A binder for this site on a bacterial DUF493 domain-containing protein has to cover greasy side chains while accommodating the charges beside them. The target's N-terminal helix mixes leucines with aspartate, arginine and lysine, and its C-terminal tail offers both hydrophobic surface and backbone groups for hydrogen bonding.

Target sequence: MSDDLLLRLKEKLDEHHSFPCPYTFKFIVPLAKFAEMVELLKGFKFTTRESRTGKYISFTAELHMESSERVISIYRAAASIEGLIAL

The starting binder is a 119-residue nanobody: EVQLVESGGGLVQPGGSLRLSCAASGFDFSNSWMSWVRQAPGKGLEWVATIMGRYDVTDYVDSVKGRFTISRDNAKKSLYLQMNSLRAEDTAVYYCARIYNYRGEIAYRGQGTLVTVSS

Co-folded model of the target and the binder:
Amino acid sequence: MSDDLLLRLKEKLDEHHSFPCPYTFKFIVPLAKFAEMVELLKGFKFTTRESRTGKYISFTAELHMESSERVISIYRAAASIEGLIAL
Amino acid sequence: EVQLVESGGGLVQPGGSLRLSCAASGFDFSNSWMSWVRQAPGKGLEWVATIMGRYDVTDYVDSVKGRFTISRDNAKKSLYLQMNSLRAEDTAVYYCARIYNYRGEIAYRGQGTLVTVSS
Repeated sequence: MSDDLLLRLKEKLDEHHSFPCPYTFKFIVPLAKFAEMVELLKGFKFTTRESRTGKYISFTAELHMESSERVISIYRAAASIEGLIAL
Repeated sequence: EVQLVESGGGLVQPGGSLRLSCAASGFDFSNSWMSWVRQAPGKGLEWVATIMGRYDVTDYVDSVKGRFTISRDNAKKSLYLQMNSLRAEDTAVYYCARIYNYRGEIAYRGQGTLVTVSS
């Protein structure tokens, strides 16, 4: 089920992009997971925006991706952060 | 606040069709990964279909492939499930859900809409 969705995403990425290319990630994390998110994006540029209540932080990062497989690996790593919503 | 309101359920004969709708508010619908899940009488939740917020990437449980189609209208902040060739085993309460990521864990869901398939 979930691995099939990532495989279909990989196929769409290869259809719509010529890698290497920039790719924009968006993630929403609980405030308590800020440090984990920063570590995941270590070495990359990103912007943040706090939620209205201050309970969540959204991250937007445009990363130079060598391949669709690298994009998928970021989604897999992000899914290990509890409470993270991938967009 | 996140709100998800399902509609379109009802009584239909086997082989019939229904279209479910889900009105979403209070979050970034256009970029969100969304699912339909269902609960048959006396059973647990079953994942039905997922649509990613980008690239129209979809996936379905095997039992509904070829019969059901998940879709979205970002301008109307609405999620849909077109259900064709309905069978008695499709009888369930159907829920619209916002999920965390590709693994499908539910972050939020609505109150559900009942679909009954009976001759």

All structures and outcomes here are computed, and none is measured. Numbering runs sequentially along each chain, without an antibody scheme. Each variant makes substitutions in the current lead, the best binder so far, and is compared with it.

Does asparagine in place of Arg103 favour binding or disfavour it? It disfavours predicted binding, and the starting design remains the lead. This CDR3 arginine rests against target Ala79, whereas asparagine only grazes target Met1. The shorter side chain probably lacks the reach to keep the original contact.

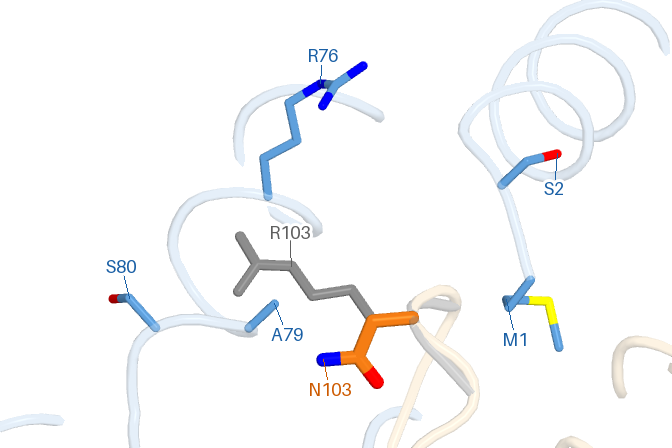
Asparagine (orange) in place of Arg103 (gray), with target residues in blue, including Met1, Arg76 and Ala79. Here and below, any dashes link polar atoms that lie close in one sampled model; the text follows the consensus of the predictions, so the two can differ.

Can phenylalanine in place of Tyr102 improve affinity? No, predicted affinity drops sharply. In CDR3, tyrosine lies against target Ser2, Leu6, Arg76 and Ala79. Without its hydroxyl, the ring trades Ser2 and Arg76 for target Met1, Tyr75 and Ala86. Binder Tyr100 loses its backbone hydrogen bond to target Ala86, while binder Asn101 gains one to target Leu84, suggesting that the loop settles differently.

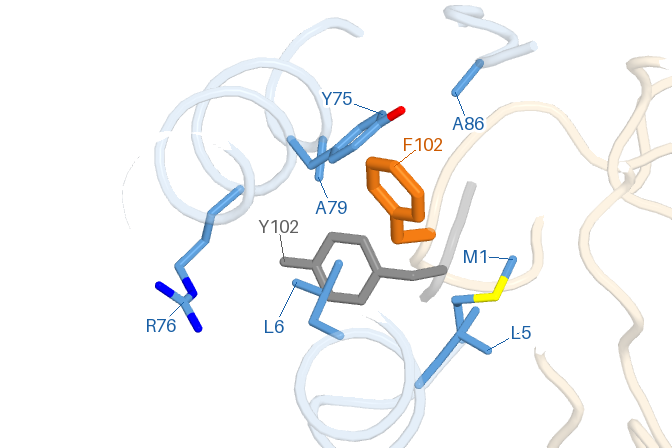
Phenylalanine in place of Tyr102, near target Leu6, Tyr75, Arg76 and Ala79.

Does leucine in place of Val57, with phenylalanine in place of Tyr102, sacrifice binding strength? Yes, the predicted loss is large. The CDR2 leucine keeps target Arg8, Leu9 and Lys12 but loses Leu5. Phenylalanine again leaves target Arg76, and the backbone bond to target Ala86 disappears. Since phenylalanine is costly alone, leucine's share is unclear.

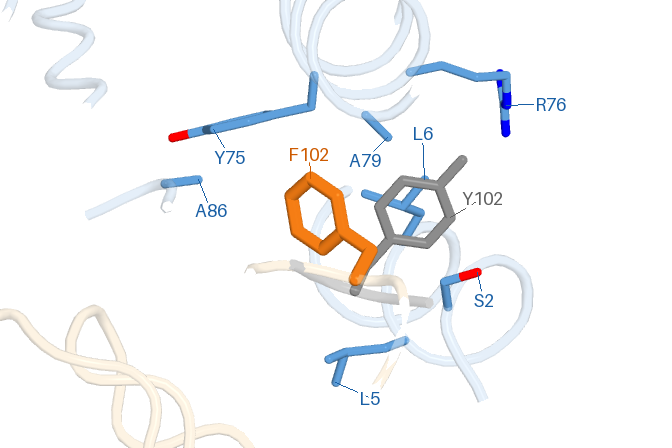
Phenylalanine in place of Tyr102, near target Ser2, Leu6, Tyr75 and Arg76.

Is the variant with leucine in place of Asn31 a weaker or stronger partner? Stronger, the prediction says, and it becomes the current lead. This CDR1 position keeps its contact with target Leu87 and adds target Lys26. Leucine plausibly suits both the neighbouring leucine and the hydrocarbon stem of lysine better than a polar amide does. The gain comes despite binder Arg54 losing a hydrogen bond to target Tyr75.

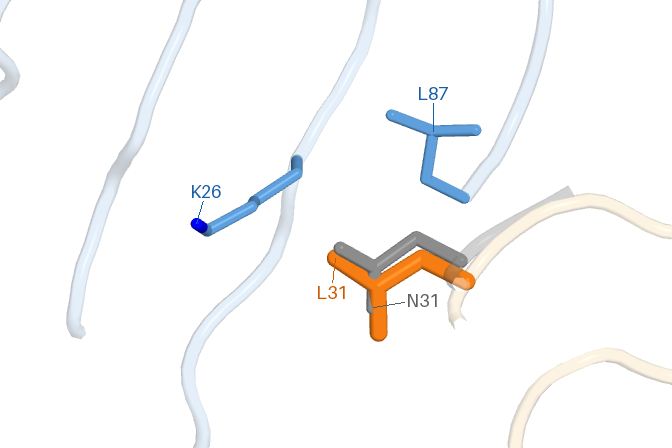
Leucine in place of Asn31, beside target Lys26 and Leu87.

In which direction does phenylalanine in place of Tyr102 push binding in this new lead? Steeply downward, as modelled. The ring abandons target Ser2, Leu6 and Arg76 for Met1, Tyr75 and Ala86, and binder Tyr100 again loses its backbone bond. The improvement in CDR1 does not appear to relieve the need for tyrosine.

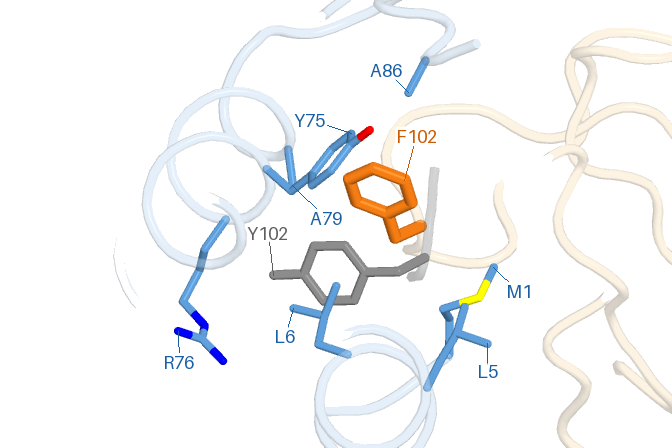
Phenylalanine in place of Tyr102, with target Met1, Leu6, Arg76 and Ala86.

Would tyrosine in place of Arg103 compromise the binder's hold? Yes, it is expected to weaken it greatly. Both side chains touch target Ala79, so the contacts do not explain the loss. Arginine's charge or flexibility may supply something that a neutral, rigid ring cannot.

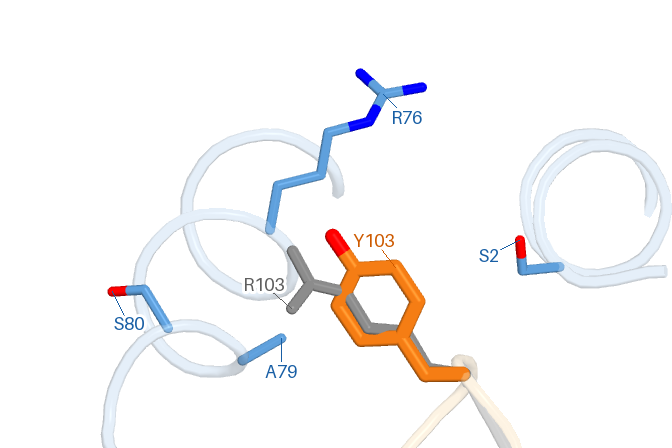
Tyrosine in place of Arg103, near target Ser2, Arg76, Ala79 and Ser80.

Does leucine in place of Val57, with phenylalanine in place of Tyr102, favour or disfavour binding now that the binder carries Leu31? The pair strongly disfavours predicted binding. Leucine adds target Leu5 and Leu9 to valine's contacts with Arg8 and Lys12, but phenylalanine loses target Ser2, Leu6 and Arg76. The backbone bond to target Ala86 survives this time, so its loss cannot be the whole explanation for the phenylalanine variants.

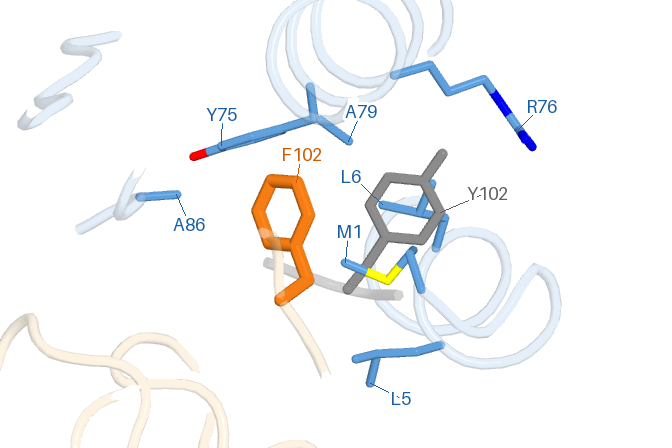
Phenylalanine in place of Tyr102, among target Met1, Leu6, Tyr75 and Arg76.

Could glutamate in place of Met52, with arginine in place of Gly104, improve affinity? No, computed affinity is about steady, and neither substitution is kept. The CDR2 methionine touches target Leu5 and Leu9, while glutamate retains only Leu9. Binder Thr50 picks up target Leu5, perhaps compensating. Position 104 in CDR3 only skims the target's N-terminus with either residue.

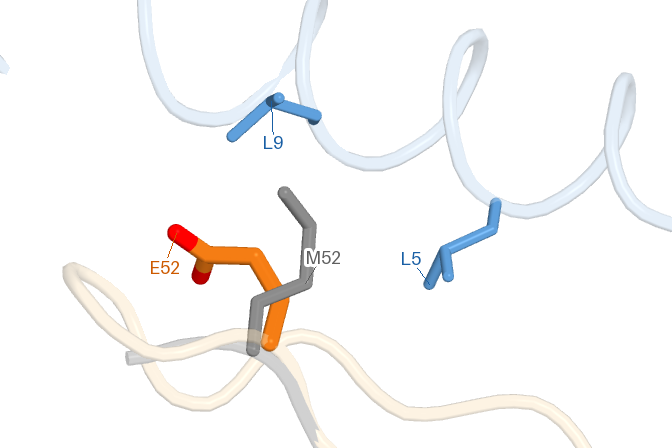
Glutamate in place of Met52, beside target Leu5 and Leu9.

Does serine in place of Val57, with tyrosine in place of Asp59, sacrifice binding strength? Yes, a great deal in the prediction. Serine keeps target Lys12 but lets go of Arg8, and tyrosine merely leans on that arginine where aspartate formed a salt bridge. Losing both nonpolar cover and a countercharge in CDR2 is a likely cause, though the two effects cannot be separated.

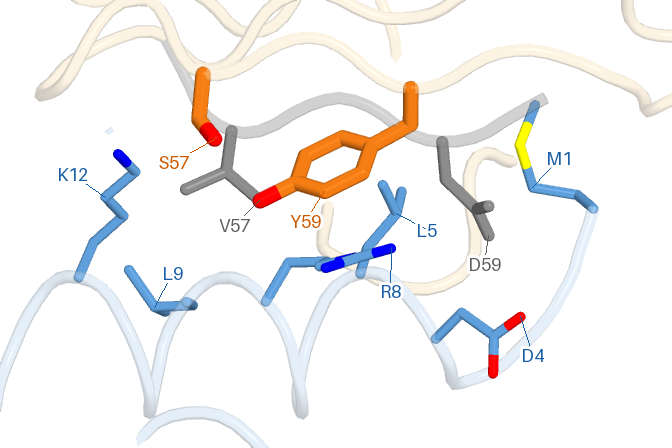
Serine in place of Val57 and tyrosine in place of Asp59, near target Asp4, Arg8 and Lys12.

Is the variant with leucine in place of Trp33 and valine in place of Tyr100 a weaker or stronger partner? Far weaker, by prediction. In the lead, Trp33 of CDR1 spans target Leu5, Tyr75, Ala86 and Leu87, while Tyr100 of CDR3 lies along target Gly83 and Ile85. Smaller aliphatic groups may leave this surface uncovered, but the variant cannot be placed reliably enough to read new contacts.

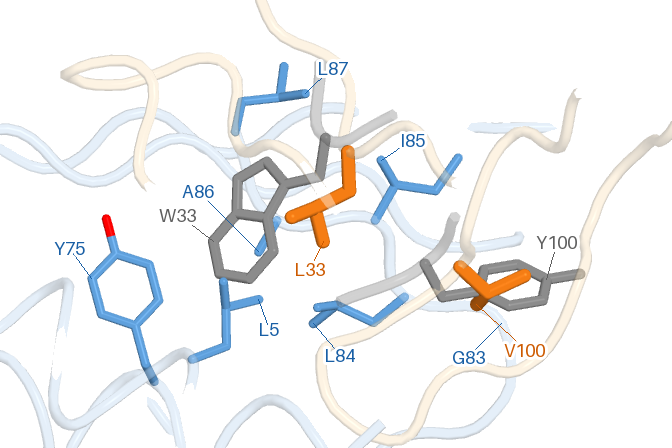
Leucine in place of Trp33 and valine in place of Tyr100, with target Leu5, Tyr75, Ile85 and Leu87.

In which direction does glycine in place of Arg103 push binding? Far downward, according to the model. The contact with target Ala79 goes, leaving only a faint brush with target Met1 and Ser2, and binder Trp33 loses target Leu87. Besides removing the side chain, glycine may make CDR3 too flexible.

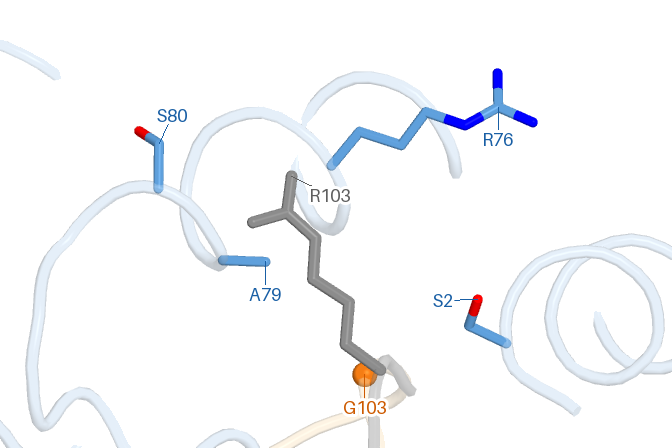
Glycine in place of Arg103, near target Ser2, Arg76 and Ala79.

Would asparagine in place of Leu31, with arginine in place of Gly104, compromise the hold? Probably not; the predicted hold stays about the same, and the lead keeps Leu31. The reversion gives up target Lys26, while the hydrogen bond from binder Arg54 to target Tyr75 returns. The new arginine scarcely reaches target Ser2, so the contacts leave unexplained why undoing an earlier gain costs so little.

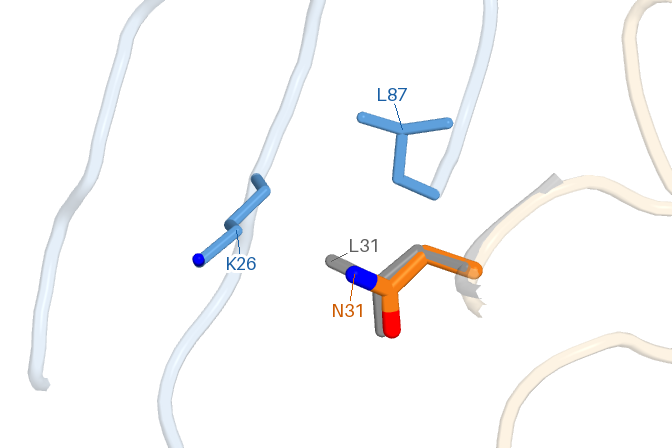
Asparagine in place of Leu31, beside target Lys26 and Leu87.

Does tyrosine in place of Met52, with phenylalanine in place of Tyr102, favour binding or disfavour it? It heavily disfavours modelled binding. The new tyrosine exchanges target Leu5 for Leu87 and hydrogen-bonds to target Tyr75 and the Leu87 backbone. Meanwhile, phenylalanine loses target Ser2, Arg76 and Ala79, and binder Leu31 loses target Lys26. The added hydrogen bonds apparently cannot offset the disruption.

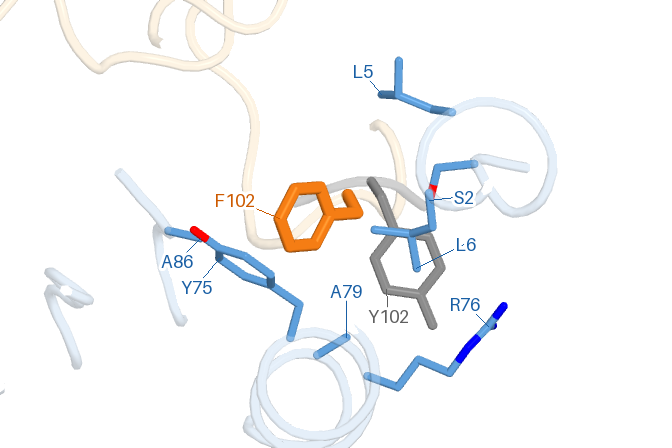
Phenylalanine in place of Tyr102, near target Leu6, Tyr75, Arg76 and Ala86.

Can valine in place of Tyr55, with glutamate in place of Asp59, improve affinity? Yes, predicted affinity improves, and both CDR2 substitutions enter the current lead. Tyrosine touches target Leu9, Lys12, Leu13 and His16 and hydrogen-bonds to His17, whereas valine keeps only Leu9. Glutamate preserves the salt bridge to target Arg8 and adds packing against Asp4, Leu5 and Arg8, although Asp4's like charge remains close. Its extra methylene may fit the helix better, or the bulky tyrosine may have been awkward; neither substitution is tested alone.

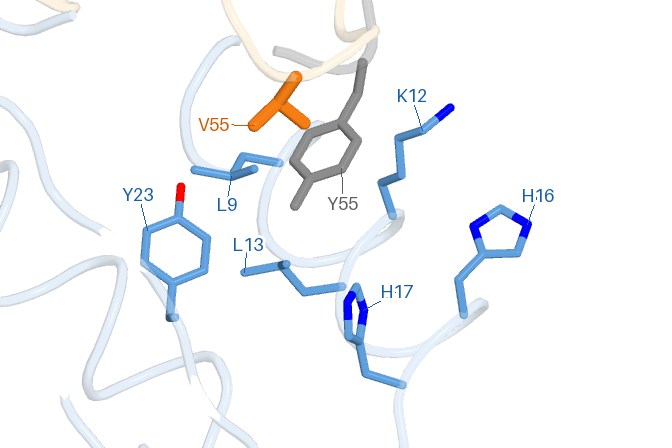
Valine in place of Tyr55, with target Leu9, Lys12, Leu13, His16 and His17.

Does serine in place of Tyr102, with phenylalanine in place of Arg103, sacrifice binding strength? Yes, computed strength falls severely. The lead's tyrosine meets target Leu6, Arg76 and Ala79, and its arginine also covers Ala79. The variant has no dependable binding geometry, but a ring at the neighbouring position seems unable to replace the one removed.

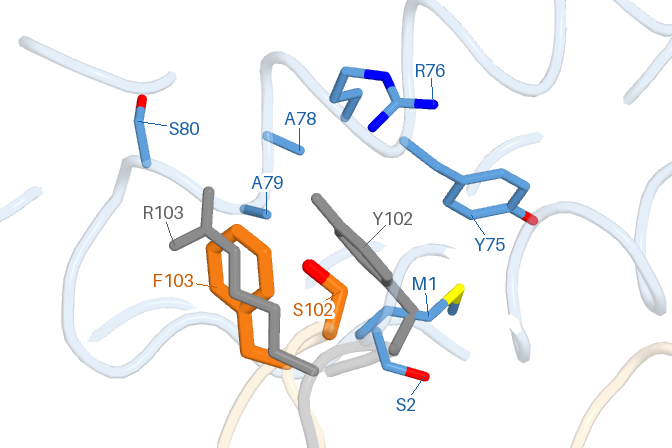
Serine in place of Tyr102 and phenylalanine in place of Arg103, near target Tyr75, Arg76 and Ala79.

Is the variant with aspartate in place of Arg98 and tyrosine in place of Arg103 a weaker or stronger partner? It is predicted to be much weaker. In the lead's CDR3, Arg98 only brushes target Ile28, Ile85 and Leu87, while Arg103 meets target Ala79. The new contacts are too uncertain to describe. Tyrosine at 103 is already damaging alone, so the effect of the charge reversal is unknown.

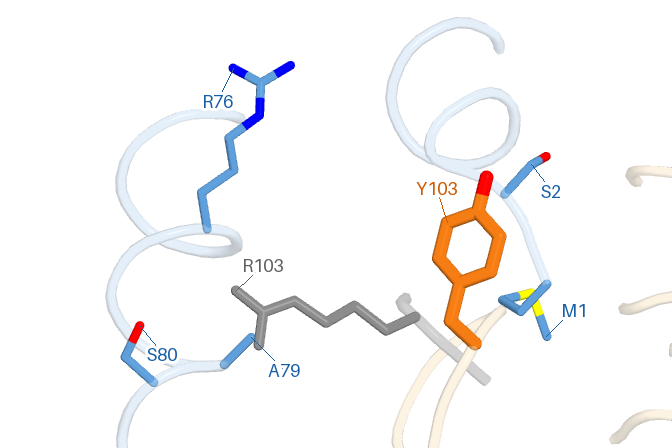
Tyrosine in place of Arg103, with the variant overlaid on the earlier design's pose near target Arg76, Ala79 and Ser80.

In which direction do methionine in place of Trp33 and methionine in place of Tyr100 push binding? Sharply downward, in the prediction. Tryptophan's broad contact shrinks to a light touch on target Leu5 and Ala86. Position 100 keeps target Gly83 and the backbone bond but loses Ile85, and binder Tyr102 slips off target Arg76 and Ala79. Flexible hydrophobic chains seem a poor replacement for this pair of flat rings.

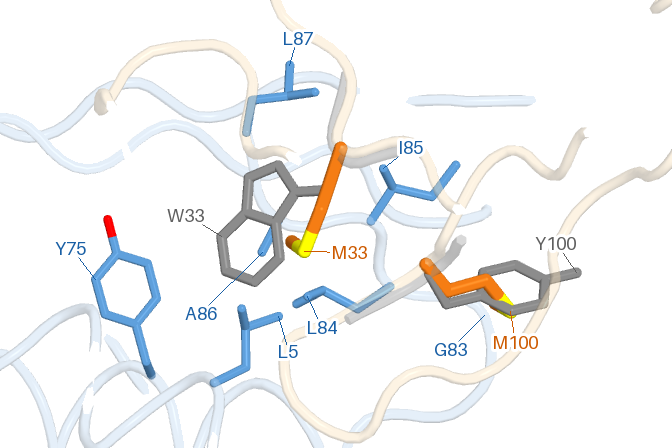
Methionines in place of Trp33 and Tyr100, with target Leu5, Gly83, Ile85 and Ala86.

The best design overall carries leucine in place of Asn31, valine in place of Tyr55 and glutamate in place of Asp59. It is predicted to bind far better than the starting nanobody, with a confidently modelled interface.

Final sequence: EVQLVESGGGLVQPGGSLRLSCAASGFDFSLSWMSWVRQAPGKGLEWVATIMGRVDVTEYVDSVKGRFTISRDNAKKSLYLQMNSLRAEDTAVYYCARIYNYRGEIAYRGQGTLVTVSS

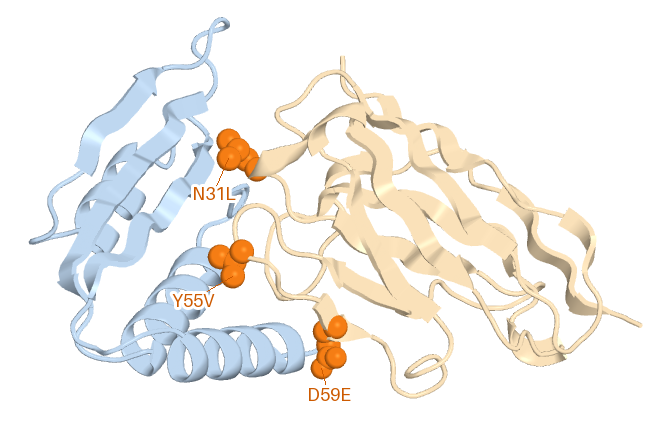
The whole final complex, with the target pale blue, the binder pale orange and the substituted side chains Leu31, Val55 and Glu59 as orange spheres.

The predictions favour a binder that engages both the target's N-terminal helix and its C-terminal region through aromatic side chains. Binder Trp33 and Tyr100 cover the tail, although they are only tested together. The clearest preferences are for tyrosine at binder position 102, against target Leu6, Arg76 and Ala79, and arginine at 103 beside it.

Around that core, the predictions favour leucine at binder position 31 near target Leu87, compact valines at 55 and 57 along the helix, and glutamate at 59 paired with target Arg8. The evidence for those last three comes from paired substitutions. Binder Arg54, never varied, hydrogen-bonds to the backbone of target Thr24 and Leu87, while binder positions 52 and 104 show some tolerance. The changes to avoid are removing the hydroxyl of the binder's Tyr102, replacing its Arg103, exchanging both rings at 33 and 100 for nonaromatic chains, and giving up the valine at 57 together with the acid at 59.